Editing a nanobody against flagellar protein FliT

Our target is the flagellar protein FliT, from Pseudomonadota: MSESSLLAELTLLETQLRDLSSAQSFEGLLSLLNAKHDFIHDLDVSIMNDDEKQAFISFSQTHYDVMLSIKAIREETLEELKGRSSAKKKVRQYKGVQNSAG

We start from this nanobody, numbered sequentially along its chain: QVQLVESGGGLVQAGGSLRLACIASGRTDSIPEMAWFRQAPGKEREFVAAIIVMYGLTYYGESVKGRFTISRDNAKNTVYLQMNRLKPEDTAVYFCAAGPKLNLNDDDPSKFDFWGQGTQVTVSS

Here is the predicted structure of the unmutated complex.
Amino acid sequence: MSESSLLAELTLLETQLRDLSSAQSFEGLLSLLNAKHDFIHDLDVSIMNDDEKQAFISFSQTHYDVMLSIKAIREETLEELKGRSSAKKKVRQYKGVQNSAG
Amino acid sequence: QVQLVESGGGLVQAGGSLRLACIASGRTDSIPEMAWFRQAPGKEREFVAAIIVMYGLTYYGESVKGRFTISRDNAKNTVYLQMNRLKPEDTAVYFCAAGPKLNLNDDDPSKFDFWGQGTQVTVSS
């Protein structure tokens, strides 16, 4: 009963981020963060007590870690697509050179 | 890894305004918080303002609330400090700082790893 509403919500949100990240549910992560966008962006850090500040710091670190993971996956996917395109290009070049070397 | 360069300092009369800029370069995409501190001669470094980069949330030291505004231009990796209604007590070297973590502690500069060289602000009476 003494726990603030903000403290409870930040703690729950962090738990949800961790659970979704462990499950590799990146669509779920983005959906949750979109749903909580206004809550996060309307916070007034200057009026938080010490427990709320620590909860916000912990949540924010988890949020940064999650976004770094999503970014890394996007970069890996992009590199794989570039590799596929480059491999297709090599095959076409070899066939084109063989055809024109006559 | 991260380099911070301040600009915009100078001499201004009391009641005037000044805008400082801090340009970040290097590995800037992982900086969660940027801040301004100031140090007057013979005094300890004092927290001025901070911005939490991911959310755009800002907070201020008590002595500058309502007069100073911190903001960020994501496209330029630049943080600004708009200083209005300047007082002689605002005379100090202003330092830009960035941390690898959120700090939310307005009296602890030791939590910031990256610092600029400082820019002098002098407010004449």

Every structure and binding outcome we discuss is computed rather than measured.

Our first mutant, p.Leu57Arg in the nanobody's CDR2, is expected to be a much weaker binder than the starting design, our initial reference. Leu57 rests against FliT's His41, Leu43, Val45 and Phe56, and with arginine there, no reliable binding pose emerges. A long, charged side chain probably suits this largely hydrophobic patch poorly.

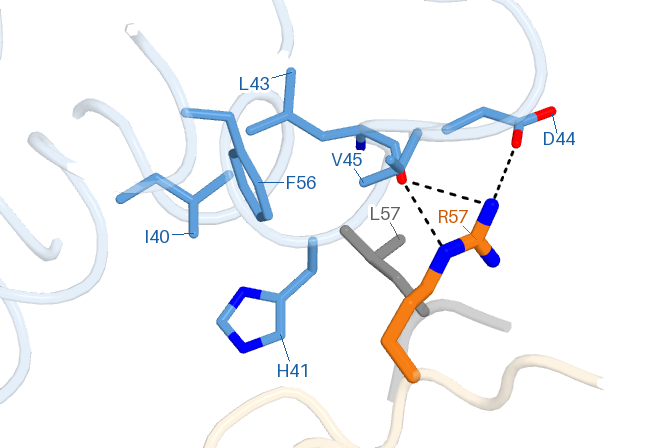
The edit p.Leu57Arg, with the old side chain in gray, the new one in orange, and FliT residues including His41, Leu43, Val45 and Phe56 in blue. Throughout, dashed lines are the polar contacts of just the one model drawn; the text counts only contacts that most of the models share.

With p.Val53Pro, also in CDR2, we expect a much weaker binder. Val53 has no lasting contact with FliT, yet the mutant cannot be placed on the target with confidence. Contacts don't explain this, though proline restricts the backbone and might distort the loop around it.

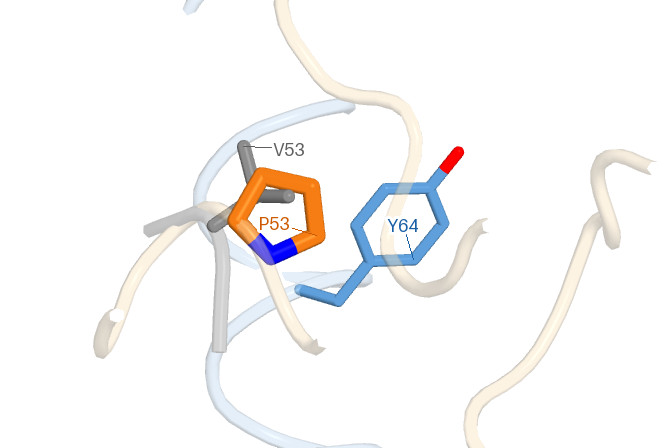
The edit p.Val53Pro, shown with FliT's Tyr64.

Next is p.Tyr59Phe in CDR2, which is expected to bind much more weakly. Tyr59 lies against FliT's Val45, and removing just its hydroxyl leaves the pose uncertain. Phenylalanine should be able to pack similarly, so that contact alone doesn't account for the loss.

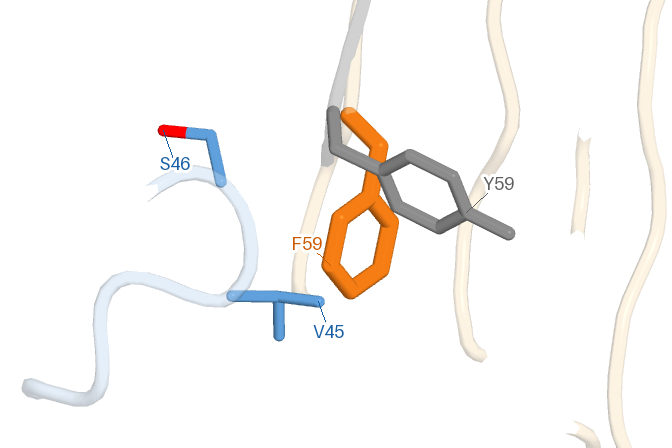
The edit p.Tyr59Phe, overlaid on the reference pose beside FliT's Val45 and Ser46.

Now take p.Pro32Arg in CDR1 together with p.Asn103Pro in CDR3. This mutant is expected to be a far weaker binder. Pro32 has no regular partner on FliT and Asn103 only grazes the target's Ile57, but the mutant has no dependable pose. Removing one proline and adding another could reshape either loop, and we can't tell which matters.

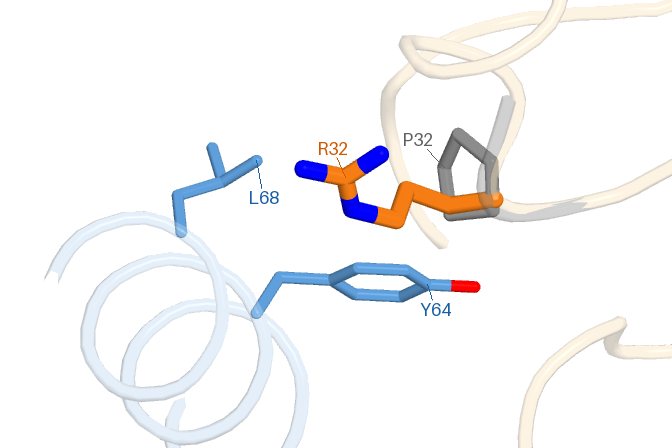
The edit p.Pro32Arg, overlaid on the reference pose with FliT's Tyr64 and Leu68.

The mutant p.Pro100Arg, in CDR3, is expected to be a stronger binder. Neither the proline nor the arginine touches FliT consistently, so the contacts offer no explanation. Perhaps releasing the proline's constraint lets the loop settle more comfortably. We carry Arg100 forward in a new reference.

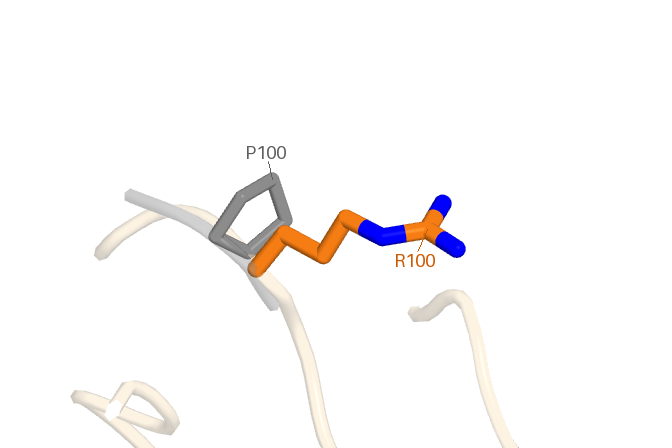
The edit p.Pro100Arg, with no FliT residue near enough to draw.

Combining p.Tyr55Gly in CDR2 with p.Leu104Asp in CDR3 gives what is expected to be a much weaker binder. In the reference, Tyr55 nestles among FliT's Ile40, His41, Phe56, Phe59 and His63, with a hydrogen bond to His63 and a backbone hydrogen bond to His41. Leu104 meets the target's Val45, Lys53, Phe56 and Ile57. The mutant has no convincing pose, plausibly because it both loses the ring and brings a charge to a mostly nonpolar surface.

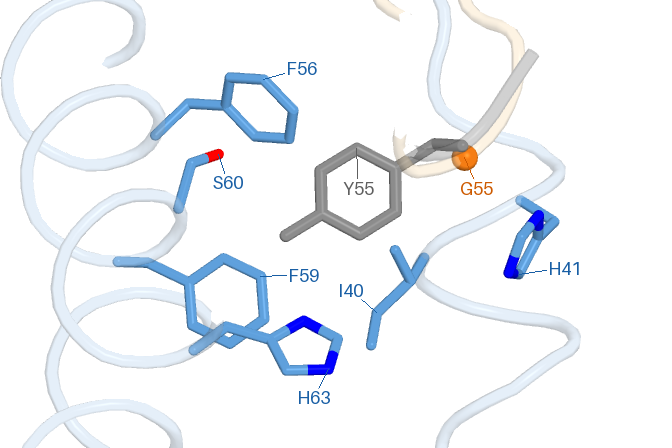
The edit p.Tyr55Gly, overlaid on the reference pose among FliT residues including His41, Phe56, Phe59 and His63.

What if p.Tyr55Gly comes with p.Leu104Ile instead? We again expect a much weaker binder. Isoleucine keeps position 104 hydrophobic, yet the pose is still unresolved, so aspartate's charge isn't needed for such a loss. The missing Tyr55 ring is the common suspect, although isoleucine's different branching could also fit badly against FliT's Phe56 and Ile57.

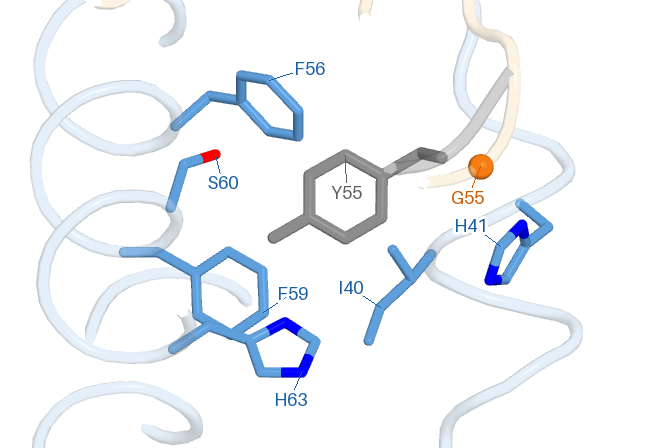
This mutant's p.Tyr55Gly edit, laid onto the reference pose with FliT's Ile40, His41, Phe56, Phe59, Ser60 and His63.

A mutant carrying p.Lys101Glu and p.Asp106Gly, both in CDR3, is expected to be a stronger binder. Neither position holds a contact with FliT, before or after. The edits redistribute charge and add backbone freedom, which might help the loop indirectly, but we can't credit either one alone. Both join Arg100 in the reference.

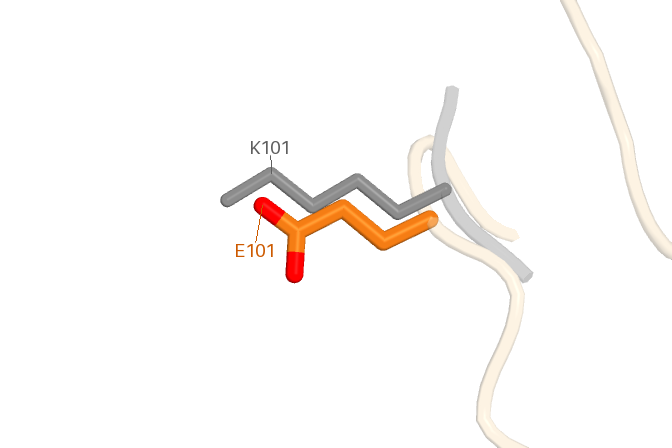
The edit p.Lys101Glu, with no FliT residue within drawing range.

For p.Asn103Gly with p.Leu104Phe, in the same loop, the expectation is a much weaker binder. Asn103 only brushes FliT's Ile57, while Leu104 fits against the target's Val45, Lys53, Phe56 and Ile57, now with a backbone hydrogen bond to Lys53. After the edits, no clear pose remains. The rigid ring may fit badly, or glycine may loosen the loop.

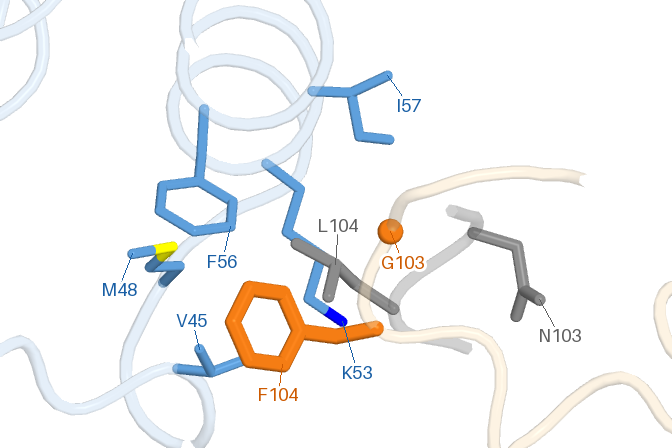
The edits p.Leu104Phe and p.Asn103Gly, overlaid on the reference pose with FliT's Val45, Met48, Lys53, Phe56 and Ile57.

We turn to p.Leu57Glu in CDR2 with p.Asn103Ser in CDR3, a pair expected to make a far weaker binder. Leu57's packing around FliT's Leu43, Val45 and Phe56 gives way to an uncertain placement. As with arginine earlier, burying a charge there is probably costly, though we can't exclude a contribution from the serine.

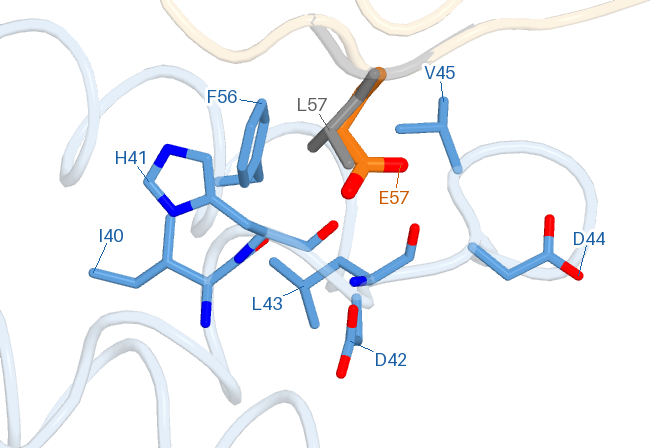
The edit p.Leu57Glu, laid onto the reference pose near FliT residues including Asp42, Leu43, Asp44, Val45 and Phe56.

Over in CDR1, p.Ser30Ala is expected to bind about as well as the reference. Serine and alanine both just skim FliT's Tyr64, which suggests that the hydroxyl adds little at this edge of the interface. We keep Ser30.

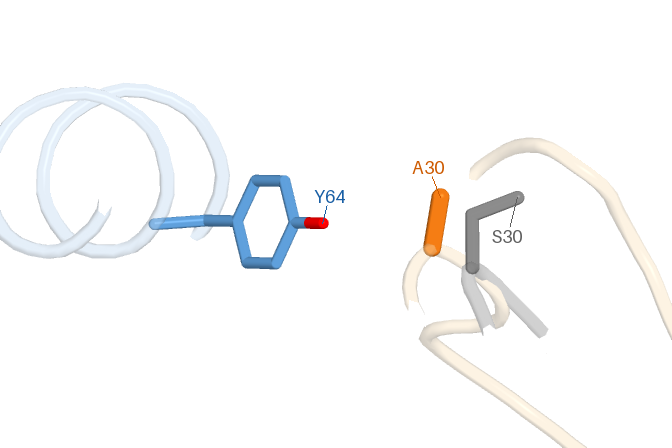
The edit p.Ser30Ala, beside FliT's Tyr64.

Put p.Tyr55His in CDR2 together with p.Leu102Phe in CDR3, and the mutant is expected to be a much weaker binder. In this reference, Tyr55 adds hydrogen bonds with FliT's Ser60 and His63 to its packing, and Leu102 leans on the target's Phe56 and Ile57. The mutant finds no reliable pose. Histidine may be too small and polar to replace tyrosine, phenylalanine may be too bulky to replace leucine, or both.

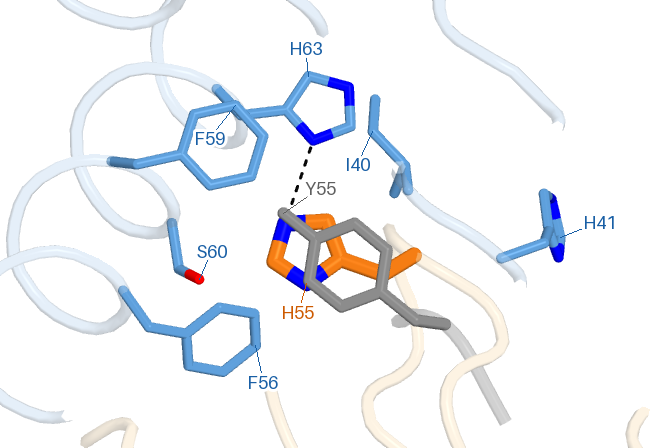
The edit p.Tyr55His, among FliT residues including Phe56, Phe59, Ser60 and His63.

On its own, the CDR2 edit p.Leu57Tyr is expected to give a much weaker binder. Leucine fits against FliT's His41, Leu43, Val45 and Phe56, whereas tyrosine leaves the placement in doubt. Because tyrosine is uncharged, we can infer that this site is sensitive to size and shape too.

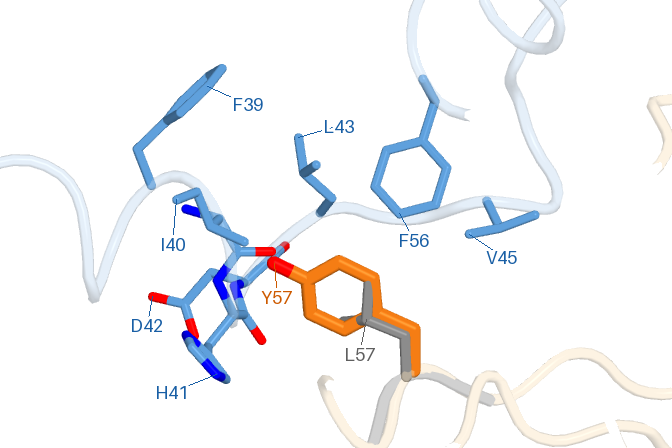
The edit p.Leu57Tyr, overlaid on the reference pose near FliT residues including His41, Leu43, Val45 and Phe56.

Now consider p.Thr58Ala in CDR2 with p.Leu104Met in CDR3. This mutant is expected to be a stronger binder. Thr58 has no persistent contact, while Ala58 lightly touches FliT's Val45. Met104 keeps leucine's partners on the target, Val45, Lys53, Phe56 and Ile57, although the backbone hydrogen bond to Lys53 no longer appears. Flexible, unbranched methionine may mould itself better to that surface, but either edit could be responsible. Both enter the reference.

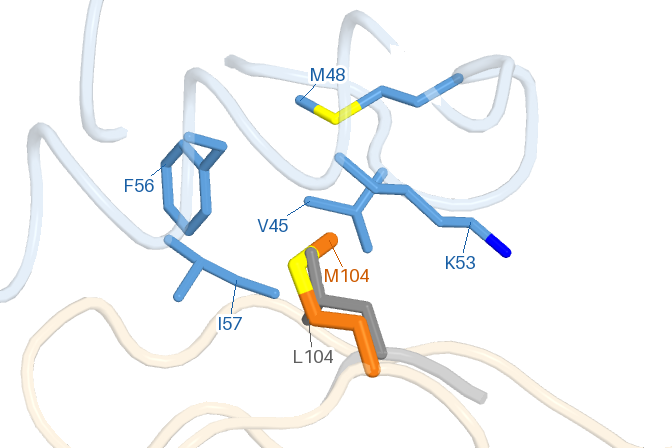
The edit p.Leu104Met, with FliT's Val45, Met48, Lys53, Phe56 and Ile57.

With p.Tyr55Glu and p.Leu57Phe together in CDR2, we expect a much weaker binder. Tyr55 and Leu57 both press against FliT's His41 and Phe56, and their replacements yield no trustworthy pose. Glutamate puts a charge where a ring sits, and phenylalanine adds bulk at position 57, as tyrosine does. Either could spoil the fit.

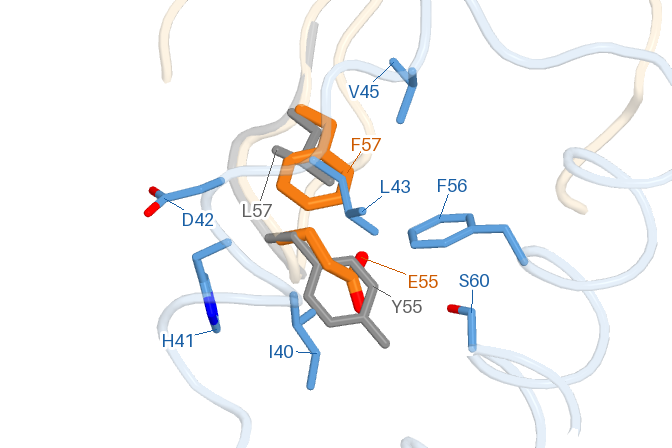
The edits p.Tyr55Glu and p.Leu57Phe, laid onto the reference pose near FliT residues including Ile40, His41, Val45 and Phe56.

The pairing of p.Tyr55His in CDR2 with p.Met104Gly in CDR3 is expected to be a far weaker binder. Tyr55 and Met104 reach FliT's Phe56 from different loops, and without them the complex is poorly defined. Glycine removes the side chain and histidine shrinks the ring, so lost packing is a likely cause, though we can't divide it between them.

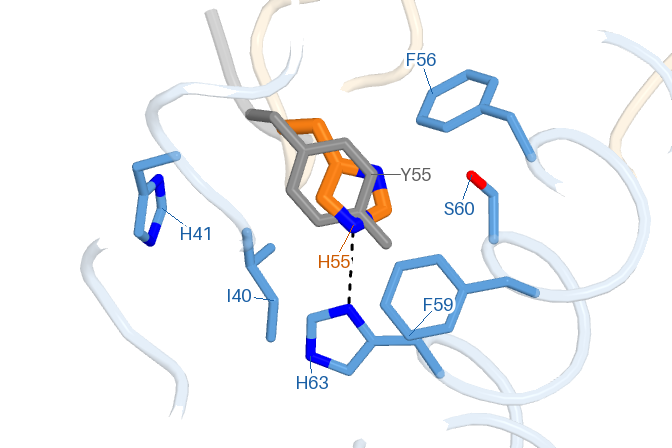
The edit p.Tyr55His, shown with FliT's Ile40, His41, Phe56, Phe59, Ser60 and His63.

Next, p.Leu102Val in CDR3 is expected to make a much weaker binder. Leu102 lies across FliT's Phe56 and Ile57, while the valine mutant has no assured pose. Valine is hydrophobic too, but it is shorter and branches closer to the backbone, so it may not reach that surface.

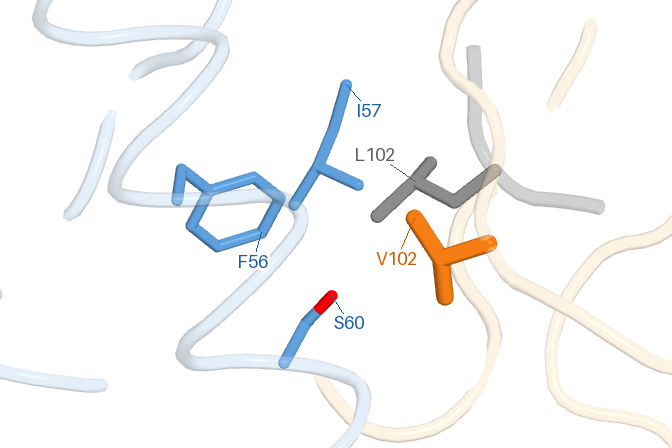
The edit p.Leu102Val, beside FliT's Phe56, Ile57 and Ser60.

Back in CDR2, p.Met54Gln is expected to leave binding about the same. Methionine rests on FliT's His63 and Tyr64, whereas glutamine forms a hydrogen bond to His63. The polar interaction seems roughly to offset the lost packing. The reference keeps Met54.

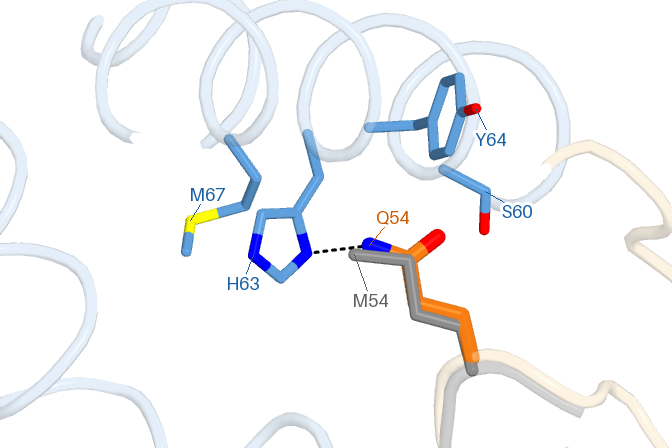
The edit p.Met54Gln, with FliT's Ser60, His63, Tyr64 and Met67.

The best design overall therefore carries p.Thr58Ala, p.Pro100Arg, p.Lys101Glu, p.Leu104Met and p.Asp106Gly. It is expected to be a much stronger binder than the starting nanobody, and its interface is predicted with confidence.

Here is its sequence: QVQLVESGGGLVQAGGSLRLACIASGRTDSIPEMAWFRQAPGKEREFVAAIIVMYGLAYYGESVKGRFTISRDNAKNTVYLQMNRLKPEDTAVYFCAAGRELNMNGDDPSKFDFWGQGTQVTVSS

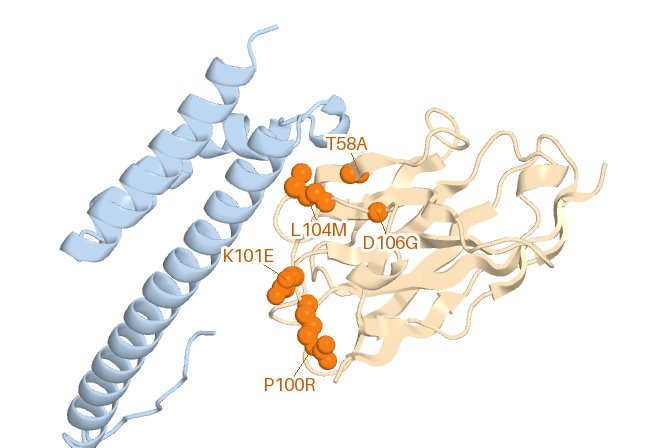
The whole final complex, with FliT in pale blue, the nanobody in pale orange and the side chains that differ from the start as orange spheres.

So what does FliT want from a binder? The predictions favor closely fitted, mostly hydrophobic packing around the target's Phe56, extending to its Val45, Ile57 and His63. In the nanobody's CDR2, that means leucine at 57, tyrosine at 59, and tyrosine at 55 for both packing and hydrogen bonding, alongside the untested Ile52. In CDR3, it means leucine at 102 and methionine or leucine at 104. Our case for positions 55 and 104 rests on contacts and paired edits, since neither is changed alone.

The predictions argue against charges or larger rings at the nanobody's position 57, against shortening its core side chains, and against proline at 53. Even conservative swaps at 59 and 102 are expected to weaken binding greatly. There is more latitude at the rim, where position 30 accepts alanine and 54 accepts glutamine. The predictions favor keeping the core's hydrophobic character while exploring the CDR3 positions that make no steady contact, as with Arg100 and the pair Glu101 and Gly106.